Antibody Fv variants against the Aureimonas addiction module component

Target, the addiction module component from Aureimonas: MSTESLKYAKFDDSNGRSHASPDAVVDHPELDHDEKHSILKEWRARVDADNRADGIDPTASTLDQAIERLAGLRT

Starting Fv, with heavy and light chains each numbered sequentially: VH: QVQLVQSGAEVKKPGASVKVSCKASGYDFEYFGYHWVRQAPGQGLEWMGYIWVYYDIEKYNEKFRGKATMTSDTSASTAYMELSSLRSDDTAVYYCARRGPDNNSFGYWGQGTTVTVSS VL: DIVMTQSPSTLSASVGDRVTITCKASQDVSSYLAWYQQKPGKAPKLLISDATNLESGVPSRFSGSGSGTEFTLTISSLQPDDFATYFCQQSLYLPYTFGQGTKLEIK

A model of the two together, with the target as the first chain:
Amino acid sequence: MSTESLKYAKFDDSNGRSHASPDAVVDHPELDHDEKHSILKEWRARVDADNRADGIDPTASTLDQAIERLAGLRT
Amino acid sequence: QVQLVQSGAEVKKPGASVKVSCKASGYDFEYFGYHWVRQAPGQGLEWMGYIWVYYDIEKYNEKFRGKATMTSDTSASTAYMELSSLRSDDTAVYYCARRGPDNNSFGYWGQGTTVTVSS
Amino acid sequence: DIVMTQSPSTLSASVGDRVTITCKASQDVSSYLAWYQQKPGKAPKLLISDATNLESGVPSRFSGSGSGTEFTLTISSLQPDDFATYFCQQSLYLPYTFGQGTKLEIK
């Protein structure tokens, strides 16, 4: 389990929804494609901000993998 | 399917600059990260940085900060890397790359752009 | 920066041989490790992602193993098309870093 998993395993978005994982956002049955990207952008910004505050700048690999999976699902 | 097509070879004098382009086929350019990788003659591969337009990310390997500038033109589905104040040790092949689906690895590569810096 | 050290740097082998190339990371990279094949004048080609996942279209004689700091690429029965340079790459921490390469030559 990566450090990312322990710290960023879930995310409460600015519209009050809780997401259990980045893949849960991608696979969400009711969110449209643009809203999924918006949520993942909020999440990615949070991870980057927290990593800078901790003096660490690791790749957010689990989140980035989900983001690129979402981008690949476009019609 | 996915193709990354880079601009042609460049021959430059020391002190000049060069701008390499990487045109991505298809759609949704802004939603993918575009990475740049250098390979000097007979040498290994060095990651230089990446740009990811929708996510407002522009990150550089510190080794290339101040040397490389990455930009993009979303309407042209093209990523750019400019190298400034060229020196002979900037002679290399420069690749653009994108991650493949479902992994953290570079599944898609441009054909490479040879930049030769000589007096 | 995470240093990726491959061994051997050069490997001479014959068609049909089983070959193993190793990659050591200077710190734990979990399973965020890729293997690439590169032939002269060509871009690298992804063979293995996430330490063990064979990419589509890559022959099943290629396999990857390991996690953490030690990884191996194995070719179970070397074919003429496999003479190339091989690179490992970690993708957990920025900057991404590659091993120095292993040149696989015909004996």
């Amino acid at each position: 389990m990566s450090t990312e998993s322990l710290k960023y395993a879930k995310f409460d978005d600015s519209n009050g929804r809780s997401h259990a994982s980045p893949d849960a956002v991608v696979d969400h049955p009711e969110l449209d494609h643009d809203e999924k990207h918006s949520i993942l952008k909020e999440w990615r910004a949070r991870v980057d901000a927290d990593n800078r505050a901790d003096g660490i700048d690791p790749t957010a690999s689990t989140l980035d993998q989900a983001i690129e999976r979402l981008a690949g699902l476009r019609t | 399917q996915v193709q990354l097509v880079q601009s042609g070879a460049e021959v430059k004098k020391p002190g000049a600059s060069v701008k390499v382009s990487c045109k991505a086929s298809g759609y949704d350019f802004e939603y993918f990260g575009y990475h740049w990788v250098r390979q000097a003659p007979g040498q290994g591969l060095e990651w230089m940085g990446y740009i990811w337009v929708y996510y407002d990310i522009e990150k550089y390997n510190e080794k290339f900060r101040g040397k490389a500038t990455m930009t993009s033109d979303t309407s042209a589905s093209t990523a750019y890397m400019e190298l400034s104040s060229l020196r002979s040790d900037d002679t290399a092949v420069y690749y653009c790359a994108r991650r493949g689906p479902d992994n953290n690895s570079f599944g898609y590569w441009g054909q490479g752009t040879t930049v030769t810096v000589s007096s | 920066d995470i240093v990726m050290t491959q061994s051997p740097s050069t490997l001479s082998a014959s068609v049909g041989d089983r070959v193993t190339i190793t990659c050591k990371a200077s710190q734990d990279v979990s399973s965020y490790l890729a293997w690439y094949q590169q032939k002269p004048g060509k871009a690298p080609k992804l063979l293995i992602s996430d330490a063990t996942n064979l990419e589509s279209g890559v022959p099943s004689r290629f396999s990857g193993s390991g996690s953490g700091t030690e990884f191996t690429l194995t070719i179970s029965s070397l074919q003429p098309d496999d003479f190339a340079t091989y690179f490992c790459q970690q993708s957990l921490y920025l900057p991404y870093t590659f091993g120095q390469g292993t040149k696989l030559e015909i004996k």

All structures and effects described here are predictions from a structural model, plausible but untested by experiment.

Mutant 1. Heavy D56E + N103V has higher predicted affinity than the starting Fv. In CDR-H2, heavy Glu56 keeps the salt bridge that aspartate makes with target Lys41, and its longer side chain also packs against that lysine. In CDR-H3, heavy Asn103 only grazes target Gln65, and valine grazes Gln65 and Glu68. The added packing may explain the gain, but the swaps are not tested separately. This mutant becomes the parent sequence, the best design so far, on which further swaps are made.

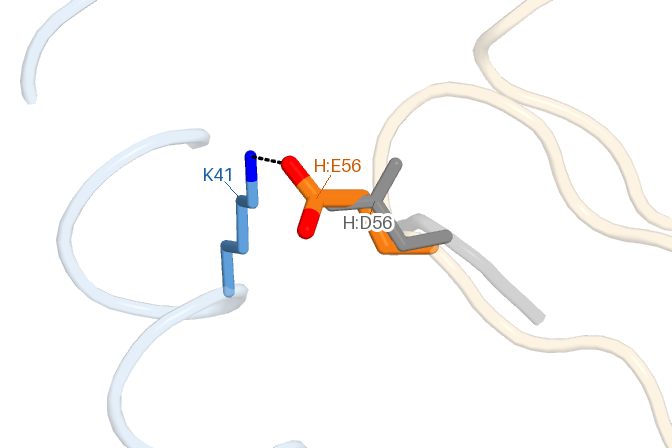
Heavy D56E beside target Lys41, with the old side chain in gray, the new one in orange and target residues in blue. These views use one predicted model apiece and draw its polar contacts as dashes; a bond that most other predictions lack is treated as absent in the text.

Mutant 2. Heavy Y55F is strongly disfavored by the calculation. Heavy Tyr55, in CDR-H2, hydrogen-bonds to target His37 and lies against target Leu40, Lys41, Arg44 and Ile67. With phenylalanine, no reliable binding pose is found. Since only the hydroxyl is removed, its hydrogen bond probably helps fix the ring against these helical residues.

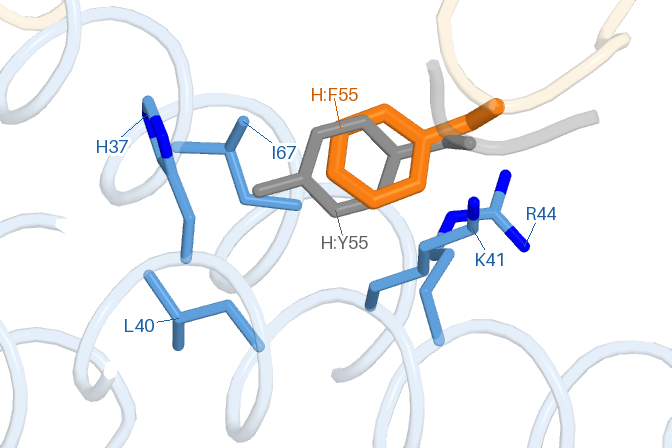
Heavy Y55F with target His37, Leu40, Lys41, Arg44 and Ile67.

Mutant 3. Heavy Y55T + R99T is expected to hurt binding severely. In the parent sequence, heavy Arg99 of CDR-H3 forms salt bridges with target Asp64 and Glu68. Threonine is short and neutral, so it is unlikely to replace either that charge or the ring of heavy Tyr55. The mutant cannot be placed with confidence, and the loss cannot be divided between the swaps.

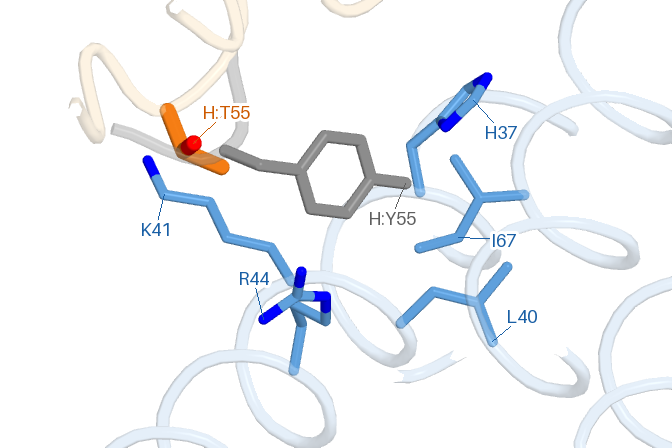
Heavy Y55T, laid onto the pose of the parent sequence, with target His37, Leu40, Lys41, Arg44 and Ile67.

Mutant 4. With heavy W52Y + light L94R, predicted affinity is much lower. Heavy Trp52 of CDR-H2 rests on target Asp64, Ile67 and Glu68, whereas light Leu94 of CDR-L3 has no stable contact. A smaller ring may cover that surface less well, but the mutant's pose is uncertain and the arginine could also contribute.

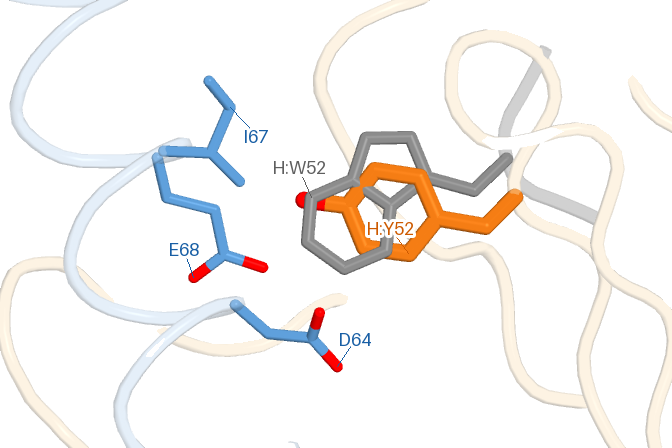
Heavy W52Y with target Asp64, Ile67 and Glu68.

Mutant 5. Heavy K59N lowers predicted affinity. Heavy Lys59, in CDR-H2, forms a salt bridge with target Asp48 while sitting near the like charge of target Arg44. Asparagine makes no lasting contact, which suggests that the salt bridge is worth more than relief from the repulsion.

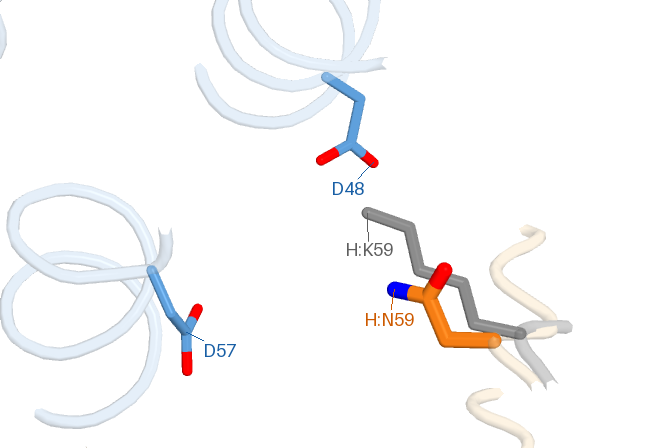
Heavy K59N with target Asp48 and Asp57.

Mutant 6. Heavy Y55R + R99K is heavily disfavored, and no dependable pose emerges. Arginine replaces the aromatic ring at heavy position 55 with a positive charge that could be repelled by target Lys41 and Arg44. Lysine keeps the charge at heavy position 99 but lacks the guanidinium group that pairs with target Asp64 and Glu68. Either swap could be responsible.

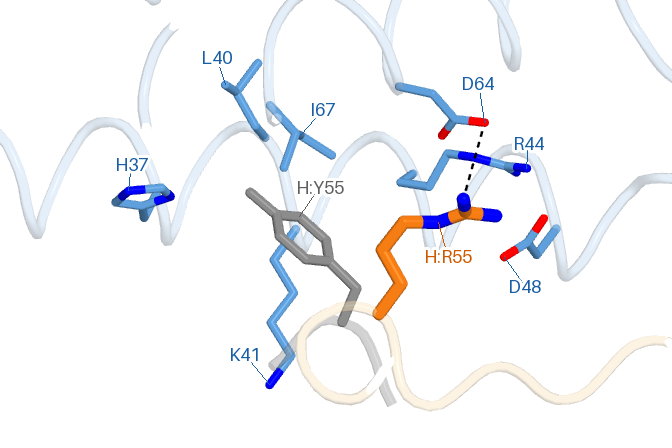
Heavy Y55R with target His37, Leu40, Lys41, Arg44, Asp48, Asp64 and Ile67.

Mutant 7. Heavy I57L + light L92S is expected to hurt. In CDR-H2, heavy Leu57 packs against target Arg44 as isoleucine does. In CDR-L3, light Leu92 only brushes target Pro58, while serine makes backbone hydrogen bonds with target Thr59. Light Ser91 also gains a backbone hydrogen bond to target Ser61, and heavy Lys59 no longer sits near target Arg44. These seemingly useful changes do not explain the result.

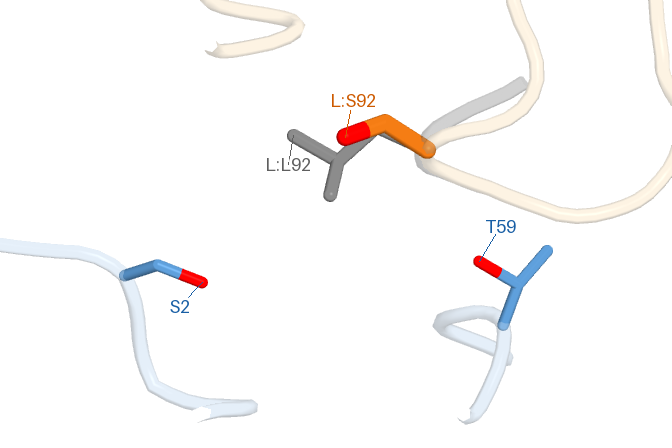
Light L92S with target Ser2 and Thr59.

Mutant 8. Heavy F32H is favored by the calculation. In CDR-H1, heavy Phe32 contacts target Ala71. Histidine keeps that contact and adds packing and a hydrogen bond with target Glu68, although heavy Arg99 loses its salt bridge to that glutamate. A ring with polar nitrogens appears better suited to a site bordered by a carboxylate. The swap joins the parent sequence.

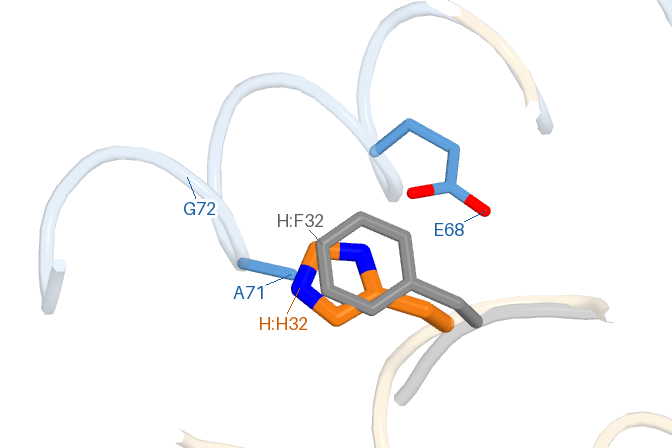
Heavy F32H with target Glu68, Ala71 and Gly72.

Mutant 9. Heavy H32P gives far lower predicted affinity. Proline still touches target Ala71 but gives up the hydrogen bond and packing with target Glu68. Nearby, heavy Tyr31 gains a hydrogen bond to target Asp34, and heavy Asp28 stops packing against target Arg74. The lost glutamate contacts probably matter, and proline may also strain the loop.

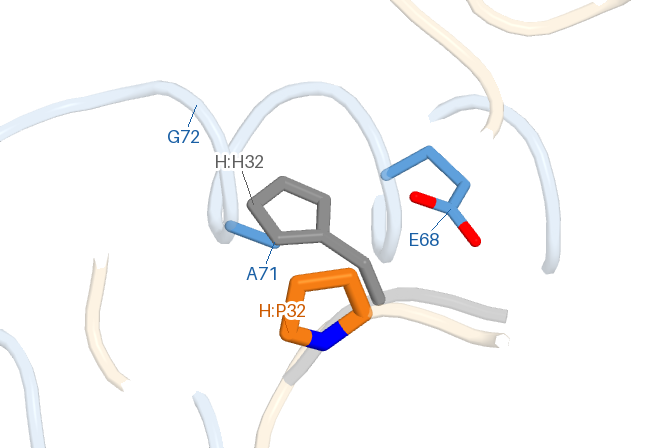
Heavy H32P with target Glu68, Ala71 and Gly72.

Mutant 10. Heavy E56Q + light L92M is expected to hurt greatly. In the parent sequence, heavy Glu56 pairs with target Lys41, and light Leu92 shares a backbone hydrogen bond with target Thr59. Glutamine cannot form the salt bridge, a plausible cause of the loss. However, the modelled complex is unreliable, and a role for methionine cannot be excluded.

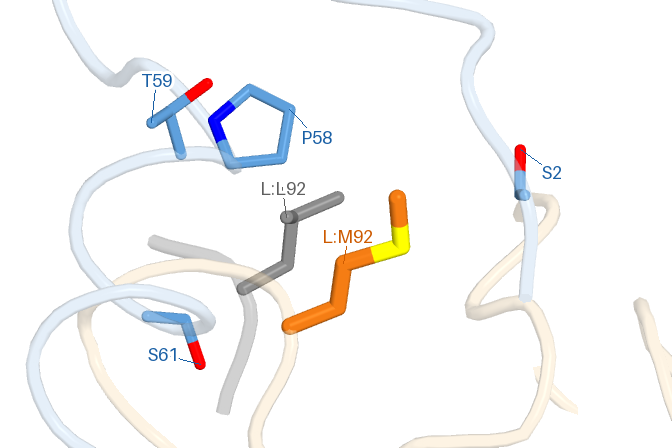
Light L92M with target Ser2, Pro58, Thr59 and Ser61.

Mutant 11. Light Y32R leaves predicted affinity about the same. Light Tyr32, in CDR-L1, packs against target Ser61. Arginine instead hydrogen-bonds to target Ser61 and Thr62 and forms a salt bridge with target Glu4. The polar contacts seem only to offset the lost ring packing, and the parent sequence keeps tyrosine.

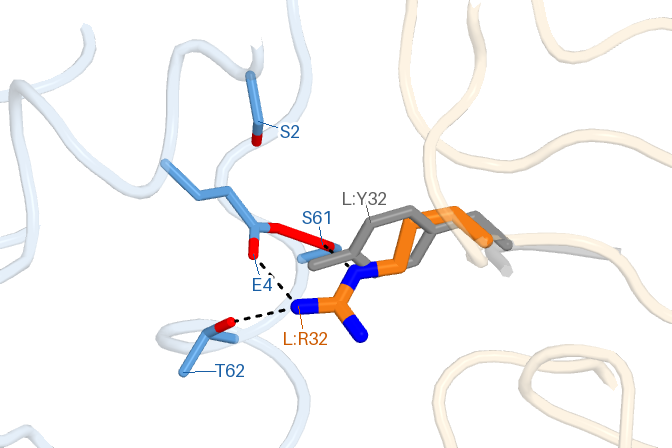
Light Y32R with target Ser2, Glu4, Ser61 and Thr62.

Mutant 12. Heavy W52Y, now on its own, is strongly disfavored. As in mutant 4, the Fv has no well-defined placement, and here this swap alone is enough to cause the loss. The broad indole of tryptophan probably spans target Asp64, Ile67 and Glu68 in a way that tyrosine cannot.

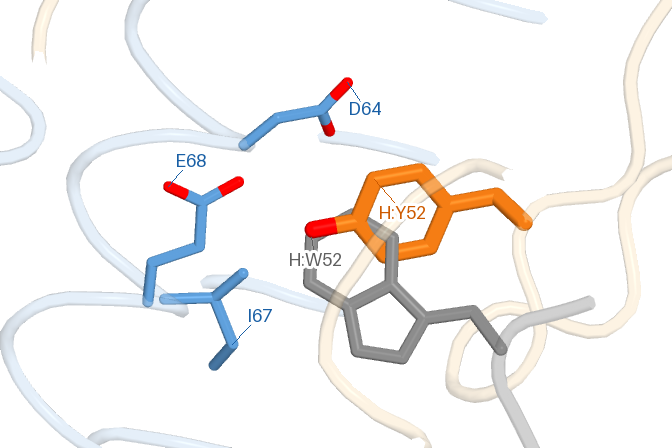
Heavy W52Y beside target Asp64, Ile67 and Glu68.

Mutant 13. For light L94K, predicted affinity is much lower. In the current parent sequence, light Leu94 packs against target Thr59 and shares a backbone hydrogen bond with target Asp57. Lysine trades these for a salt bridge with Asp57 and comes close to target Arg44, while heavy Asp28 loses its packing with target Arg74. Charge repulsion and the lost contacts likely outweigh the new ion pair.

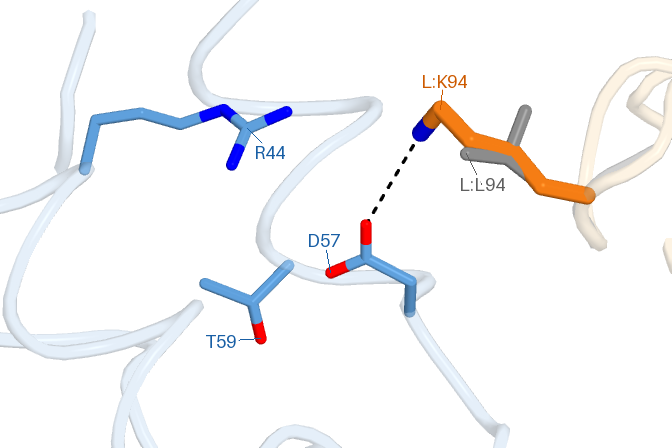
Light L94K with target Arg44, Asp57 and Thr59.

Mutant 14. Heavy Y54H + light L92V is expected to hurt substantially. In CDR-H2, heavy His54 retains the tyrosine's packing with target His37 and Lys41 and its backbone hydrogen bond to Lys41. Light Val92 keeps and extends the backbone hydrogen bonding with target Thr59. The contacts do not account for so large a loss, and neither swap is isolated.

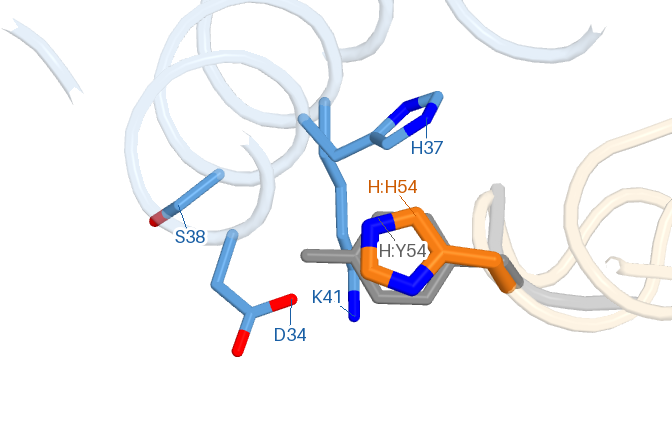
Heavy Y54H with target Asp34, His37, Ser38 and Lys41.

Mutant 15. Heavy D102E + light L94Y is expected to help. Heavy Asp102 of CDR-H3 has a backbone hydrogen bond to target Gln65 and a salt bridge and packing with target Arg69, whereas glutamate makes no steady contact. Light Tyr94 exchanges the leucine's contacts for packing with target Asp54, Ala60 and Ser61, a backbone hydrogen bond with Gly55 and a hydrogen bond to Asp64. Light Tyr32 gains packing with target Thr62, and heavy Asp28 loses packing with target Arg74. The tyrosine's reach is a plausible source of the gain, though the pair is only tested together. Both swaps enter the parent sequence.

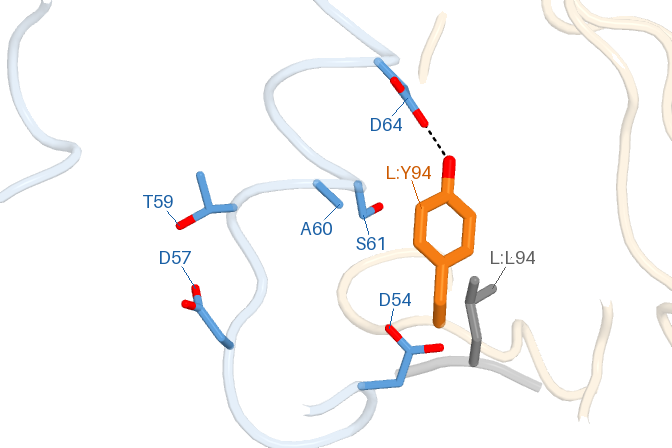
Light L94Y with target Asp54, Asp57, Thr59, Ala60, Ser61 and Asp64.

Mutant 16. Light Y32E is disfavored by the calculation. Light Tyr32 now lies against target Thr62 and Gln65, while glutamate scarcely reaches Gln65. Heavy Val103 also loses its packing with target Gln65, Glu68 and Arg69, although heavy Arg99 and Asn104 gain packing with target Asp64 and Gln65, respectively. Since arginine is tolerated in mutant 11, the problem may be shorter reach or negative charge near an acidic helix, more than the missing ring.

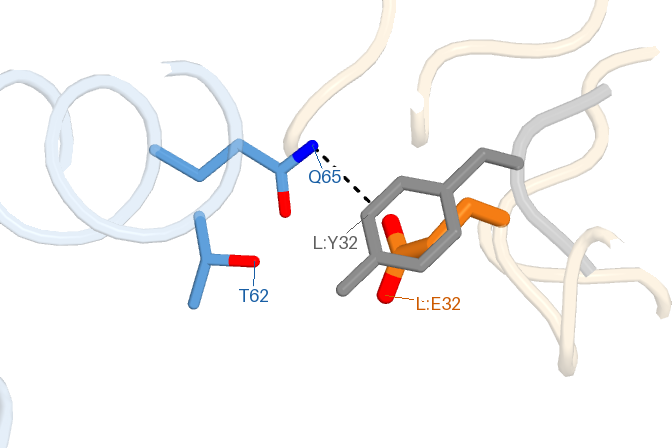
Light Y32E with target Thr62 and Gln65.

Mutant 17. Heavy Y54S + V103Y has lower predicted affinity. Heavy Ser54 loses the tyrosine's contacts with target His37 and Lys41, while heavy Tyr103 covers the same target Gln65, Glu68 and Arg69 as valine. Elsewhere, heavy Asp28, Tyr31 and His32 lose contacts with target Arg74, His37 and Ala71, respectively. Heavy Tyr31 and Trp52 gain packing with Ala71, and heavy Tyr55 gains a backbone hydrogen bond to target Lys41. The missing ring at heavy position 54 may be the main cost, but either swap could drive these shifts.

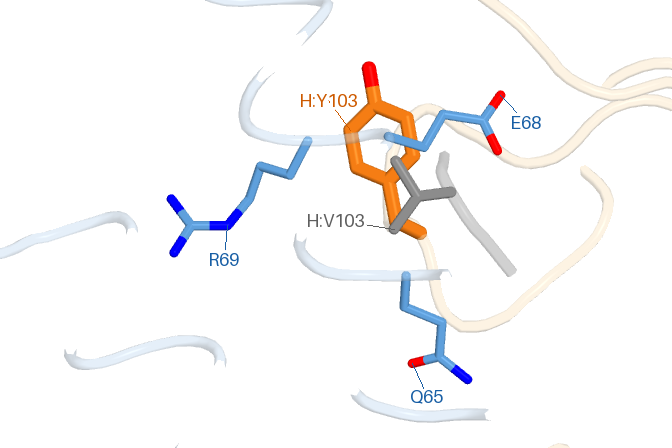
Heavy V103Y with target Gln65, Glu68 and Arg69.

The best design overall is mutant 15, carrying heavy F32H + D56E + D102E + N103V and light L94Y. Its predicted affinity is far higher than that of the starting Fv, and its interface is modelled with confidence.

Final sequence: VH: QVQLVQSGAEVKKPGASVKVSCKASGYDFEYHGYHWVRQAPGQGLEWMGYIWVYYEIEKYNEKFRGKATMTSDTSASTAYMELSSLRSDDTAVYYCARRGPEVNSFGYWGQGTTVTVSS VL: DIVMTQSPSTLSASVGDRVTITCKASQDVSSYLAWYQQKPGKAPKLLISDATNLESGVPSRFSGSGSGTEFTLTISSLQPDDFATYFCQQSLYYPYTFGQGTKLEIK

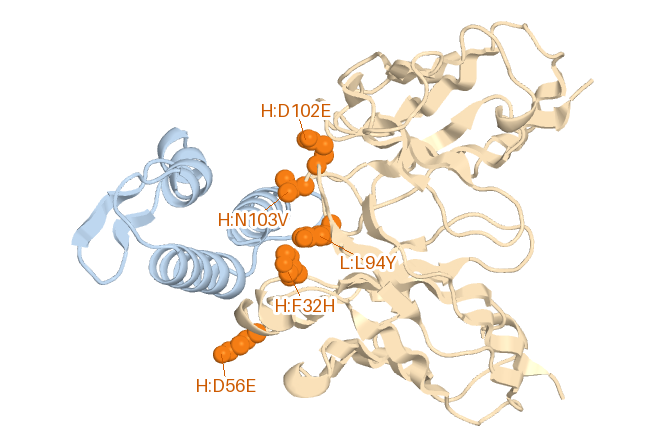
The final complex, with the target in pale blue, the Fv in pale orange and side chains that differ from the start as orange spheres.

Against this target, the predictions favor large aromatic side chains in CDR-H2: heavy Trp52 over target Asp64, Ile67 and Glu68, and heavy Tyr55 with its hydroxyl available to target His37. Paired swaps also point, less directly, to keeping heavy Tyr54. Around these rings, the favored design matches charges, with heavy Glu56 against target Lys41, heavy Lys59 against a target aspartate and heavy Arg98 and Arg99 at target Glu68. Heavy position 32 is best served by histidine, whose ring can hydrogen-bond to that same glutamate.

On the light chain, the predictions favor Tyr94 across the target's loop and adjoining helix, at least alongside heavy Glu102, and accept tyrosine or arginine at light position 32. They disfavor even conservative swaps at heavy positions 52 and 55, as well as proline at heavy 32, asparagine at heavy 59, glutamate at light 32 and a positive charge at light 94 near target Arg44.